Supplementary note: sequential mutations in a nanobody directed at an N-acetyltransferase domain

Target, an N-acetyltransferase domain-containing protein from the Terrabacteria group (possibly one domain of a longer protein): MSQAPPIRVEVDGSRQHLEDAARIWAEATAVRDRESEIAPLALSREVIRAALDASPRSLLLVALDESECALGFVAAVPRPASGGDAKPVELTHVGVDPAVWGGGVGSTLLRSTADALRAEGFSRAFLEVYEDNERAVGLYERLGWRPTGAVHPHPRSGRALRDFTLEL
Starting binder, a nanobody of 117 residues: QVQLQESGGGLVQAGGSLRLSCKASGIIVSDYIMTWYRQAPGKERELVALIYGELISSTVDSVKGRFTISRDNVQNTVYLEMNNLKPEDTAVYYCNAWLFGSPDSYWGQGTQVTVSS

Enzymes of this family transfer an acetyl group from acetyl-coenzyme A to a substrate. Residues are numbered sequentially along each chain as shown, so the nanobody numbers do not follow an antibody scheme. The structures are computed models, and every statement about binding rests on a predicted interface score, not on a measurement.

The site on the target combines a helical surface (Trp25, Thr29, Arg32, Asp33, Ala42 to Ser44, Glu46, Val47, Arg49 to Ala51, Ala54) with strand residues (Val77, Pro78, Glu90, Thr92, His93, Tyr130, His154) and loop residues (Glu35, Ala39, Pro40, Arg79, Pro80, Pro155 to Ser157). It is thus a largely apolar patch with charged residues around and within it. In the starting model, Ile33 in CDR1 and Leu50 and Tyr52 in CDR2 of the binder contact the target's Val47, and Leu50 also reaches Glu46 and Ala50. Ile56 in CDR2 lies on Ala50 and Ala51, and its neighbor Leu55 on Val77. From CDR3, Trp98 covers Ala39, Pro40 and Leu43, Leu99 meets Pro155 and Arg156, and Phe100 sits among Trp25, Val47 and His93. The framework residue Lys64 lies near Arg49, a pairing of like charges. Each mutant below is compared with the parent sequence, meaning the best design up to that point.

The first mutant carries methionine in place of Asp31, a CDR1 residue of the binder that rests against the target's Pro155. The predicted interface score for this mutation is about equal to that of the parent sequence, which is kept. Met31 makes the same contact with Pro155, while Tyr52 elsewhere loses its contact with Val47. Asp31 has no charged partner on the target in the model, which may be why removing its charge matters little.

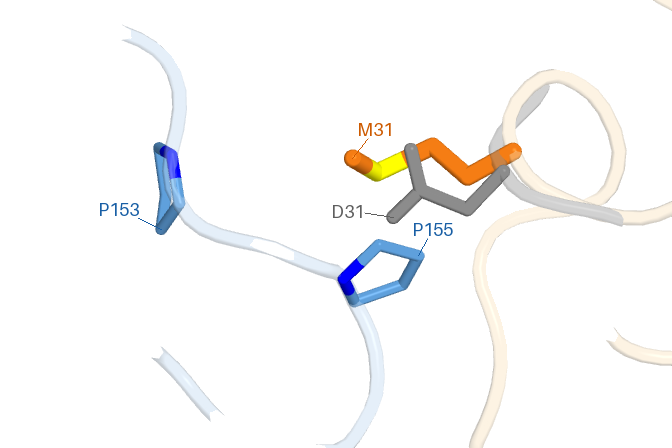
Close-up of methionine (orange) in place of Asp31 (gray) on the binder, with Pro153 and Pro155 of the target in blue. In every panel, a dashed line is a polar contact in that particular model; a bond that most other predictions lack is treated as absent in the text.

The next mutant has tyrosine in place of Phe100, the CDR3 residue that sits among Trp25, Val47 and His93 of the target. Introduced into this binder, the mutation is predicted to be an improvement for binding, and it is carried into the parent sequence. Tyr100 keeps all three of the phenylalanine's contacts and adds hydrogen bonds to Trp25 and His93, although Tyr52 loses its contact with Val47. The likely benefit is a polar group added to an aromatic ring that already fits.

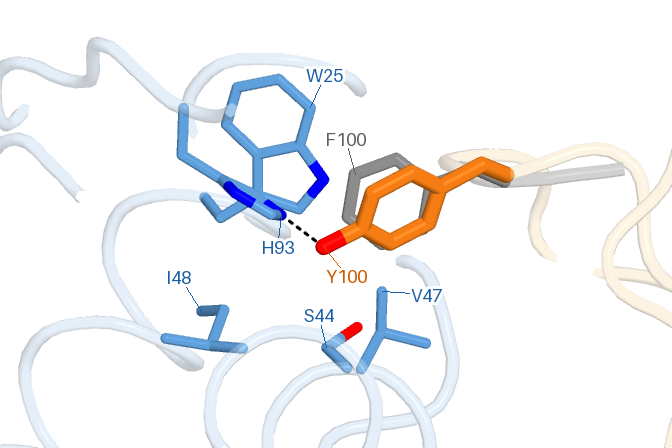
Close-up of tyrosine in place of Phe100, with Trp25, Ser44, Val47, Ile48 and His93 of the target.

Aspartate in place of Gly101 changes the neighboring CDR3 position, where the glycine only grazes Thr29 and Ala39 of the target. The flag on this mutation is a predicted loss of affinity, and a large one; the parent sequence stands. Asp101 forms a salt bridge with Arg32, hydrogen bonds to Tyr130 and His154, and lies against His154, yet it also comes close to the like-charged Asp33. That repulsion may contribute, but the contacts alone do not account for so large a drop.

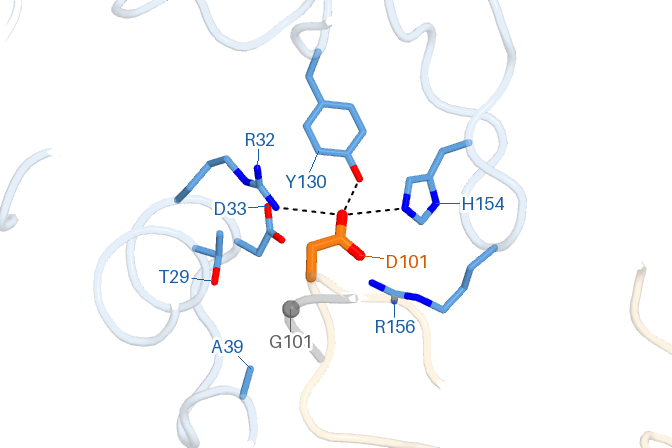
Close-up of aspartate in place of Gly101, with Thr29, Arg32, Asp33, Ala39, Tyr130, His154 and Arg156 of the target.

In the next mutant, glutamine is in place of Leu50, a CDR2 residue whose side chain lies on Glu46 and Val47 of the target. Relative to the parent sequence, the mutation is predicted to be strongly detrimental to binding the target, and it is not kept. The model gives no reliable placement for the mutant, so its contacts cannot be read. A plausible reason is that a polar amide replaces an apolar side chain that was resting on Val47.

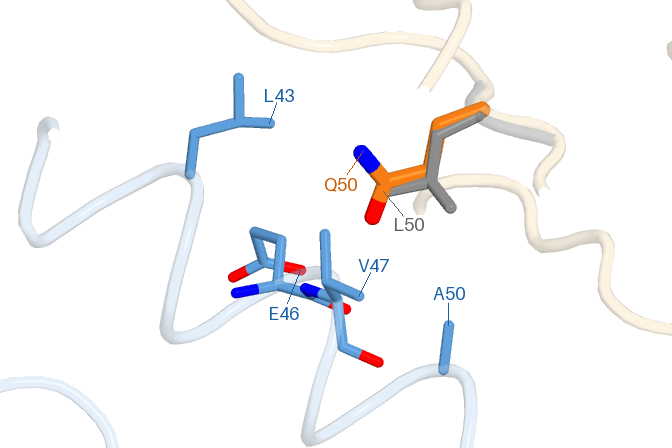
Close-up of glutamine in place of Leu50, laid onto the earlier design's pose, with Leu43, Glu46, Val47 and Ala50 of the target.

Phenylalanine in place of Gly101 returns to the CDR3 glycine that lightly touches Thr29 and Ala39. The predicted interface score for this mutation is worse than that of the parent sequence, which is retained. Phe101 lies on Trp25, Thr29 and His154, so the mutant gains contacts and still scores lower. The contacts do not explain this, though the result would fit a position with little room for any side chain.

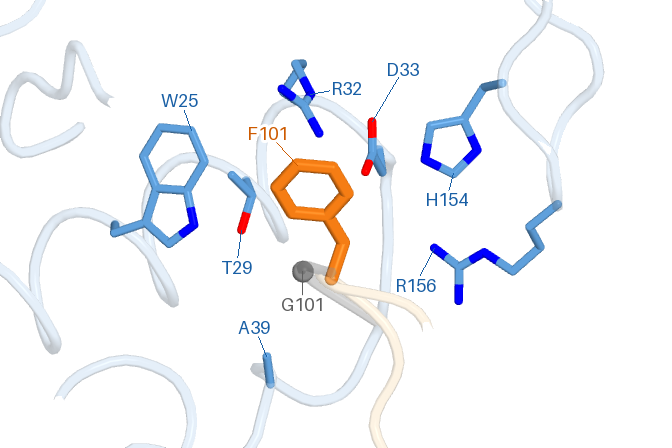
Close-up of phenylalanine in place of Gly101, with Trp25, Thr29, Arg32, Asp33, Ala39, His154 and Arg156 of the target.

Tyrosine in place of Ile33 alters a CDR1 residue that contacts Val47 of the target. Introduced into this binder, the mutation is predicted to be a severe setback for binding, and the parent sequence is unchanged. Tyr33 still touches Val47 and hydrogen-bonds to His93, and Trp98 gains a contact with Val47. In exchange, Tyr100 loses its own hydrogen bond to His93 and Leu50 loses its contact with Glu46. The larger, more polar side chain appears to displace good contacts rather than add to them.

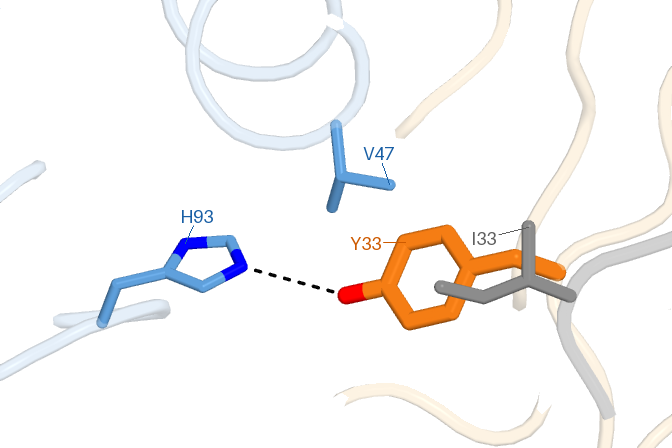
Close-up of tyrosine in place of Ile33, with Val47 and His93 of the target.

The next mutant has tryptophan in place of Tyr100, the CDR3 residue that contacts Trp25, Val47 and His93 of the target and hydrogen-bonds to Trp25 and His93. The flag on this mutation is a predicted loss of affinity, so Tyr100 remains. Trp100 keeps the three contacts, adds Ser44 and Ile48, and holds the hydrogen bond to His93 but not the one to Trp25. The lost hydrogen bond may outweigh the extra surface of the larger ring.

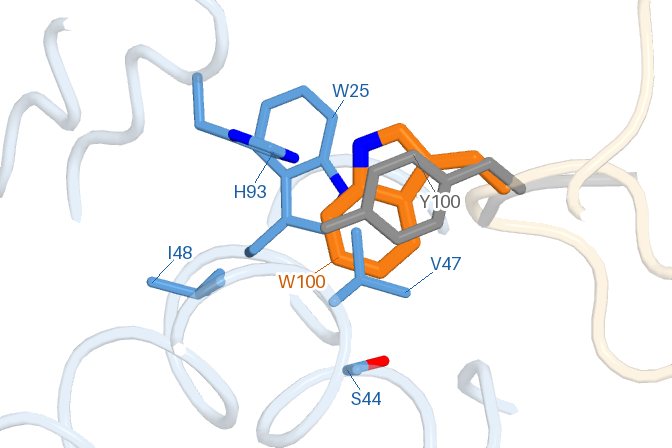
Close-up of tryptophan in place of Tyr100, with Trp25, Ser44, Val47, Ile48 and His93 of the target.

Asparagine in place of Ile56 affects a CDR2 residue that lies on Ala50, Ala51 and Thr92 of the target. Relative to the parent sequence, the mutation is predicted to be strongly detrimental to binding the target, and it is dropped. Asn56 keeps the two alanines but not Thr92, and Leu55 loses Val77, Arg79 and Glu90. Tyr52 gains a contact with Val47 and a hydrogen bond to its backbone, and Ser58 gains a hydrogen bond to Glu46. These gains evidently do not compensate; a polar side chain is probably a poor match for the small apolar alanines.

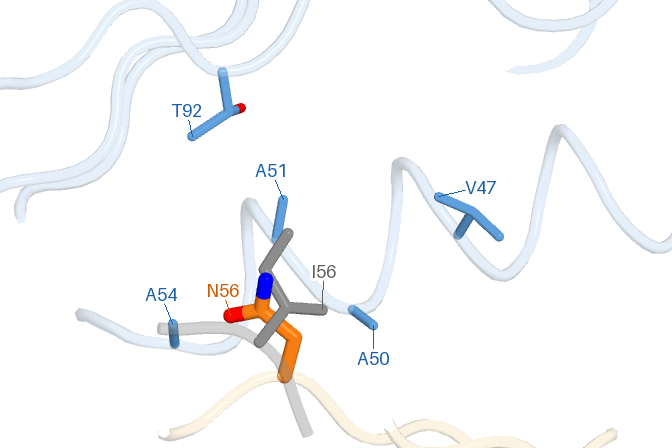
Close-up of asparagine in place of Ile56, with Val47, Ala50, Ala51, Ala54 and Thr92 of the target.

Phenylalanine in place of Tyr52 removes a hydroxyl group from a CDR2 residue that comes only lightly against Val47 of the target. The predicted interface score for this mutation is about equal to that of the parent sequence, which is kept. Phe52 sits more firmly on Val47. The hydroxyl has no recorded partner in this parent, so little is probably lost with it.

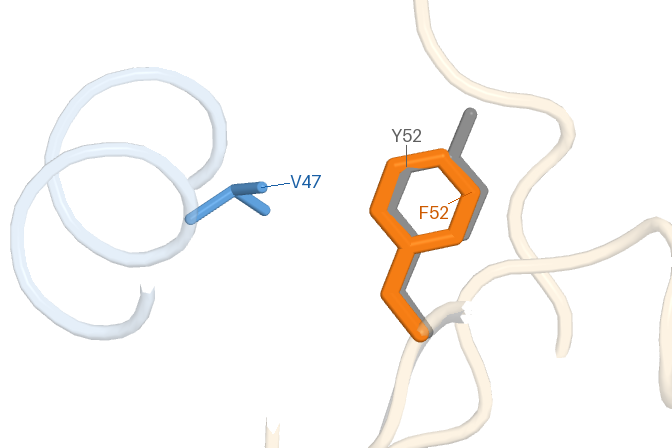
Close-up of phenylalanine in place of Tyr52, with Val47 of the target.

Alanine in place of Ser102 is a small change in CDR3, where the serine lightly touches Ala39, Pro40 and Arg156 of the target. Introduced into this binder, the mutation is predicted to be a neutral change for binding, and the serine stays. Ala102 makes the same light contacts. The serine's hydroxyl has no hydrogen bond to the target in this parent, which is consistent with the result.

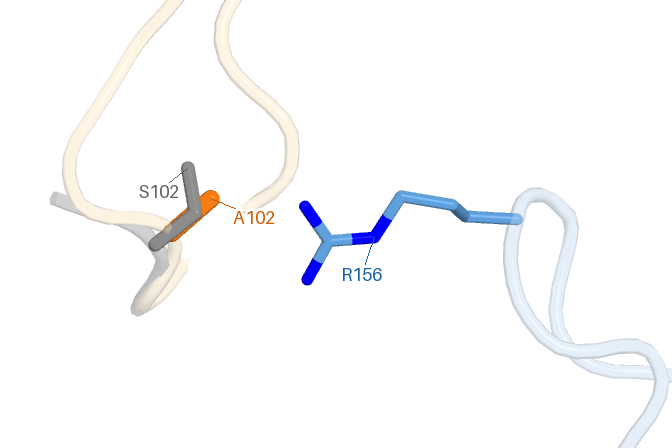
Close-up of alanine in place of Ser102, with Arg156 of the target.

Valine in place of Leu55 shortens a CDR2 side chain that rests on Val77, Arg79 and Glu90 of the target. The flag on this mutation is a predicted loss of affinity, and the leucine is retained. Val55 still reaches Val77 and Arg79 but no longer Glu90. The smaller side chain probably covers less of the target's surface.

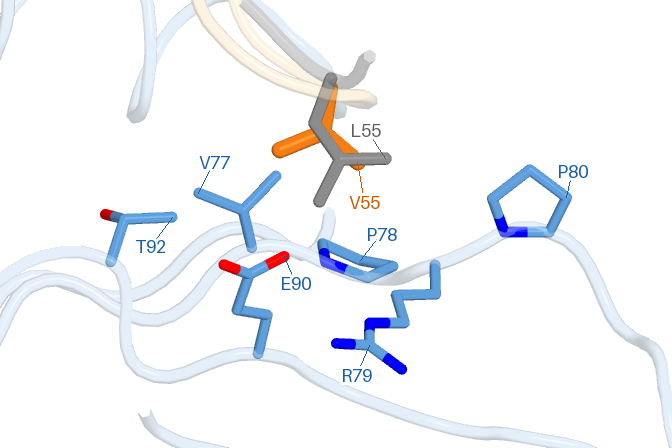
Close-up of valine in place of Leu55, with Val77, Pro78, Arg79, Pro80, Glu90 and Thr92 of the target.

Valine in place of Thr35 changes a CDR1 residue that has no steady contact with the target. Relative to the parent sequence, the mutation is predicted to be beneficial for binding the target, and it joins the parent. Val35 only brushes Leu43, while Ser102 gains a hydrogen bond to Arg156. Such modest changes do not clearly explain the gain.

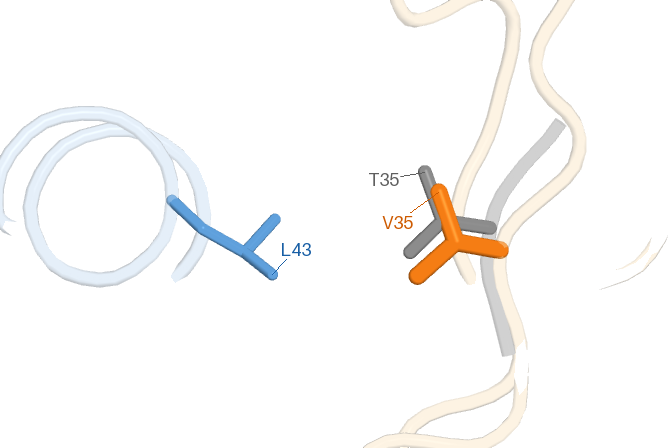
Close-up of valine in place of Thr35, with Leu43 of the target.

The next mutant combines two CDR2 mutations, arginine in place of Glu54 and tryptophan in place of Ile56. Glu54 has no steady contact with the target, whereas Ile56 lies on Ala50, Ala51 and Thr92. The predicted interface score for the pair is far better than that of the parent sequence, and both mutations are carried forward. Arg54 forms a salt bridge with Glu90, and Trp56 covers Ala50, Ala51, Ala54, Val77 and Thr92. The binder also shifts on the target: Tyr32 now lies on Arg156, and Tyr52 contacts Val47 and hydrogen-bonds to its backbone, while Leu55 gives up Val77, Arg79 and Glu90. Opposite charge at position 54 and a larger apolar surface at position 56 are both plausible contributors, but their shares cannot be separated.

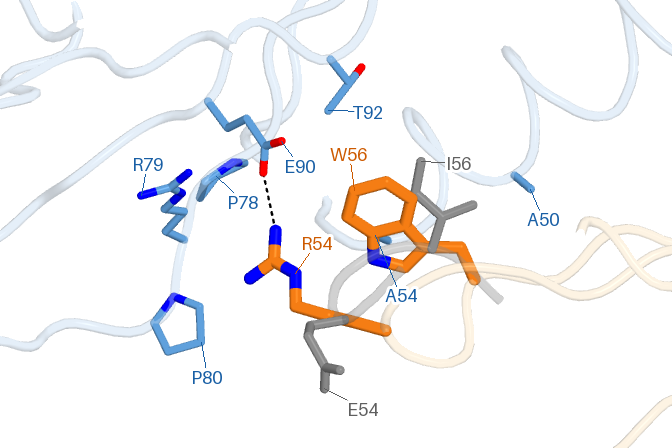
Close-up of tryptophan in place of Ile56 and arginine in place of Glu54, with Ala50, Ala54, Pro78, Arg79, Pro80, Glu90 and Thr92 of the target.

Phenylalanine in place of Tyr100 is made in this shifted pose, where the tyrosine touches Trp25, Thr29 and Ala39 of the target, hydrogen-bonds to Ser44, and forms a hydrogen bond to His154 through its own backbone. Introduced into this binder, the mutation is predicted to be a setback for binding, and Tyr100 is kept. Phe100 lies on Trp25 and Val47 and retains the backbone hydrogen bond, but the one to Ser44 is gone, and Trp98 loses Pro40. Loss of the hydroxyl is the likely reason.

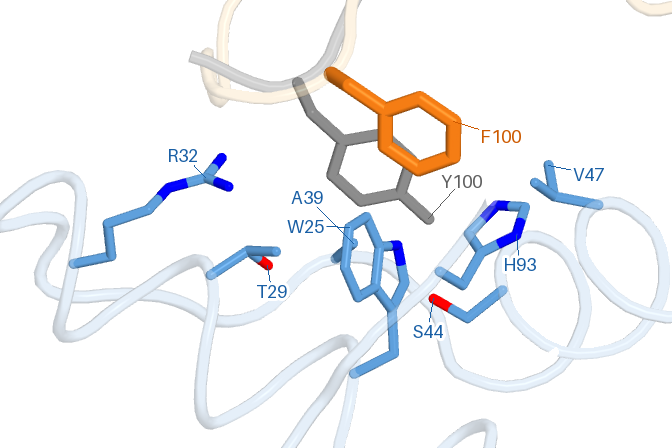
Close-up of phenylalanine in place of Tyr100, with Trp25, Thr29, Arg32, Ala39, Ser44, Val47 and His93 of the target.

Another double mutant has lysine in place of Tyr32 in CDR1 and glutamine in place of Leu50 in CDR2. Tyr32 lies on Arg156 of the target, and Leu50 on Glu46 and Val47. The flag on this pair is a predicted loss of affinity, again large, and neither mutation is kept. No trustworthy pose emerges, so no new contacts can be described. Glutamine at position 50 is also predicted to be strongly harmful alone, in an earlier parent; lysine would bring positive charge toward Arg156, but its separate effect is unknown.

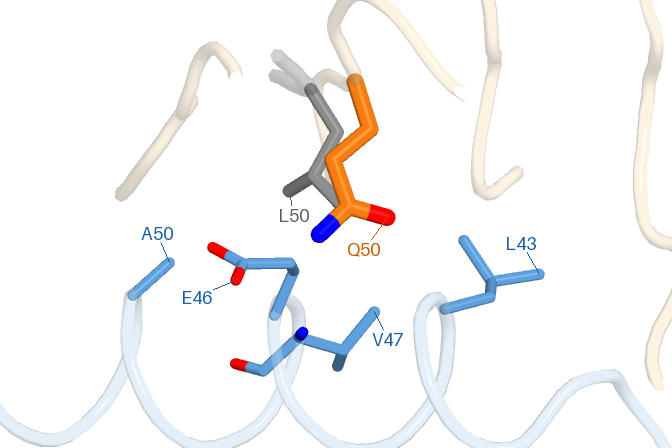
Close-up of glutamine in place of Leu50, with Leu43, Glu46, Val47 and Ala50 of the target.

Leucine in place of Tyr32 removes the aromatic ring that lies on the target's Arg156. Relative to the parent sequence, the mutation is predicted to be strongly detrimental to binding the target, and the tyrosine stays. Leu32 has no steady contact with the target. Nearby, Leu99 loses Pro155, and Tyr100 loses Thr29 and Ala39. An aromatic ring can interact favorably with a positively charged arginine in a way that leucine cannot, which may explain part of the drop.

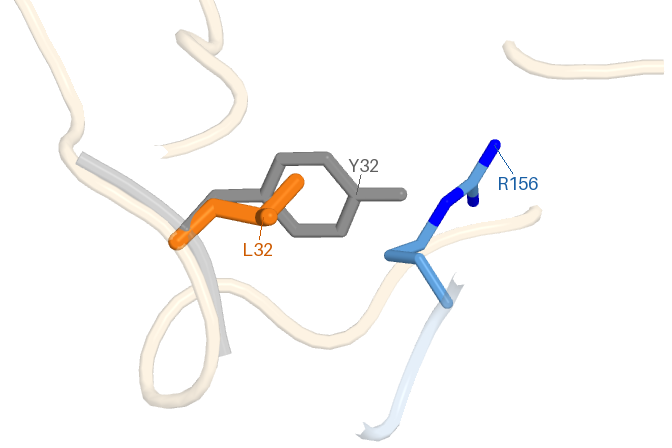
Close-up of leucine in place of Tyr32, with Arg156 of the target.

The next mutant pairs glycine in place of Ser58 in CDR2 with phenylalanine in place of Ser102 in CDR3. Ser58 hydrogen-bonds to Glu46 of the target and touches Ala50, and Ser102 rests on Arg156. The predicted interface score for the pair is far worse than that of the parent sequence, which is unchanged. Gly58 makes no steady contact, while Phe102 spreads over Asp33, Glu35, His154 and Arg156. The pose shifts again: Leu99 gains Arg156, and Tyr100 gains Val47 and a hydrogen bond to Trp25, but Tyr32 loses Arg156, Tyr52 its hydrogen bond to the Val47 backbone, and Trp56 its contact with Val77. The lost serine hydrogen bond and an apolar ring set beside acidic residues could each contribute, and the pair does not show which matters more.

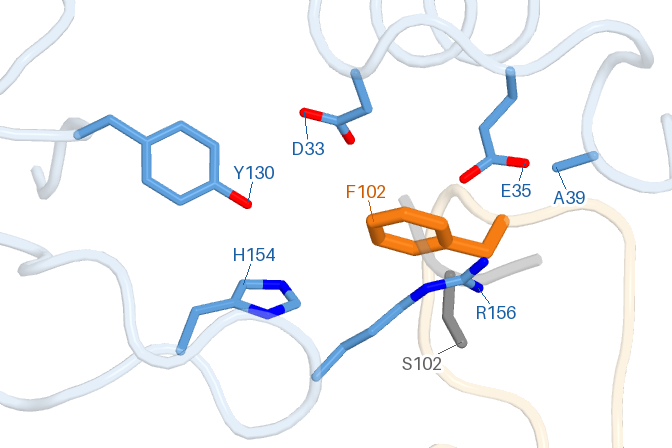
Close-up of phenylalanine in place of Ser102, with the old binder laid onto the new pose and Asp33, Glu35, Ala39, Tyr130, His154 and Arg156 of the target.

The best design is therefore the parent sequence that stands after these comparisons. It differs from the starting binder by tyrosine in place of Phe100, valine in place of Thr35, arginine in place of Glu54 and tryptophan in place of Ile56, and it is predicted to bind far better than the start.

Final binder: QVQLQESGGGLVQAGGSLRLSCKASGIIVSDYIMVWYRQAPGKERELVALIYGRLWSSTVDSVKGRFTISRDNVQNTVYLEMNNLKPEDTAVYYCNAWLYGSPDSYWGQGTQVTVSS

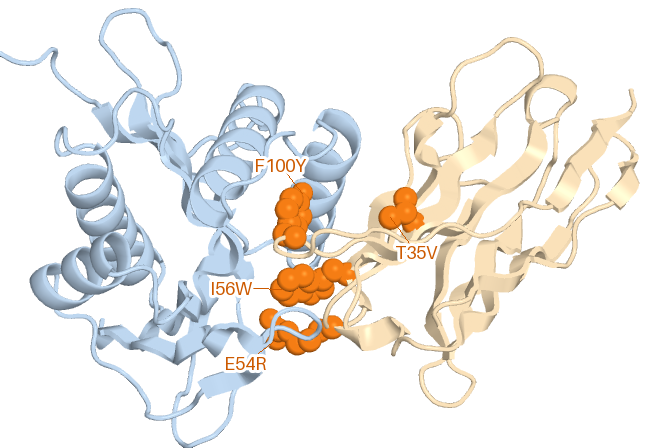
The whole final complex, with the target in pale blue, the binder in pale orange, and the side chains that differ from the starting binder as orange spheres.

Taken together, the predictions favor a binder that covers the target's apolar helical surface and places a few polar or charged groups where they find partners. Position 100 is the best supported: tyrosine is preferred to phenylalanine in two different parents and to tryptophan in one, so it calls for an aromatic ring with a hydroxyl. Position 50 favors leucine over glutamine against Glu46 and Val47, and position 33 favors isoleucine over tyrosine beside Val47. Position 56 favors an apolar side chain over asparagine, and tryptophan covers the alanine patch most broadly; its benefit, however, is seen only together with arginine at position 54, whose salt bridge with Glu90 is sensible but not tested alone. Position 32 favors tyrosine over leucine on Arg156.

Other positions call for restraint. Glycine at position 101 is preferred to both aspartate and phenylalanine, even though each gains contacts, a reminder that more contacts do not guarantee a better prediction. Valine at position 35 is favored for reasons the contacts leave unclear. Leucine is preferred to valine at position 55, but only in the pose before the shift, after which its recorded contacts disappear. Positions 31, 52 and 102 tolerate methionine, phenylalanine and alanine respectively, again as judged before that shift. Keeping serine at positions 58 and 102 is the cautious choice, since replacing both together is predicted to be costly. The predictions advise against polar amides on the apolar patch, negative charge near Asp33, and bulk at position 101.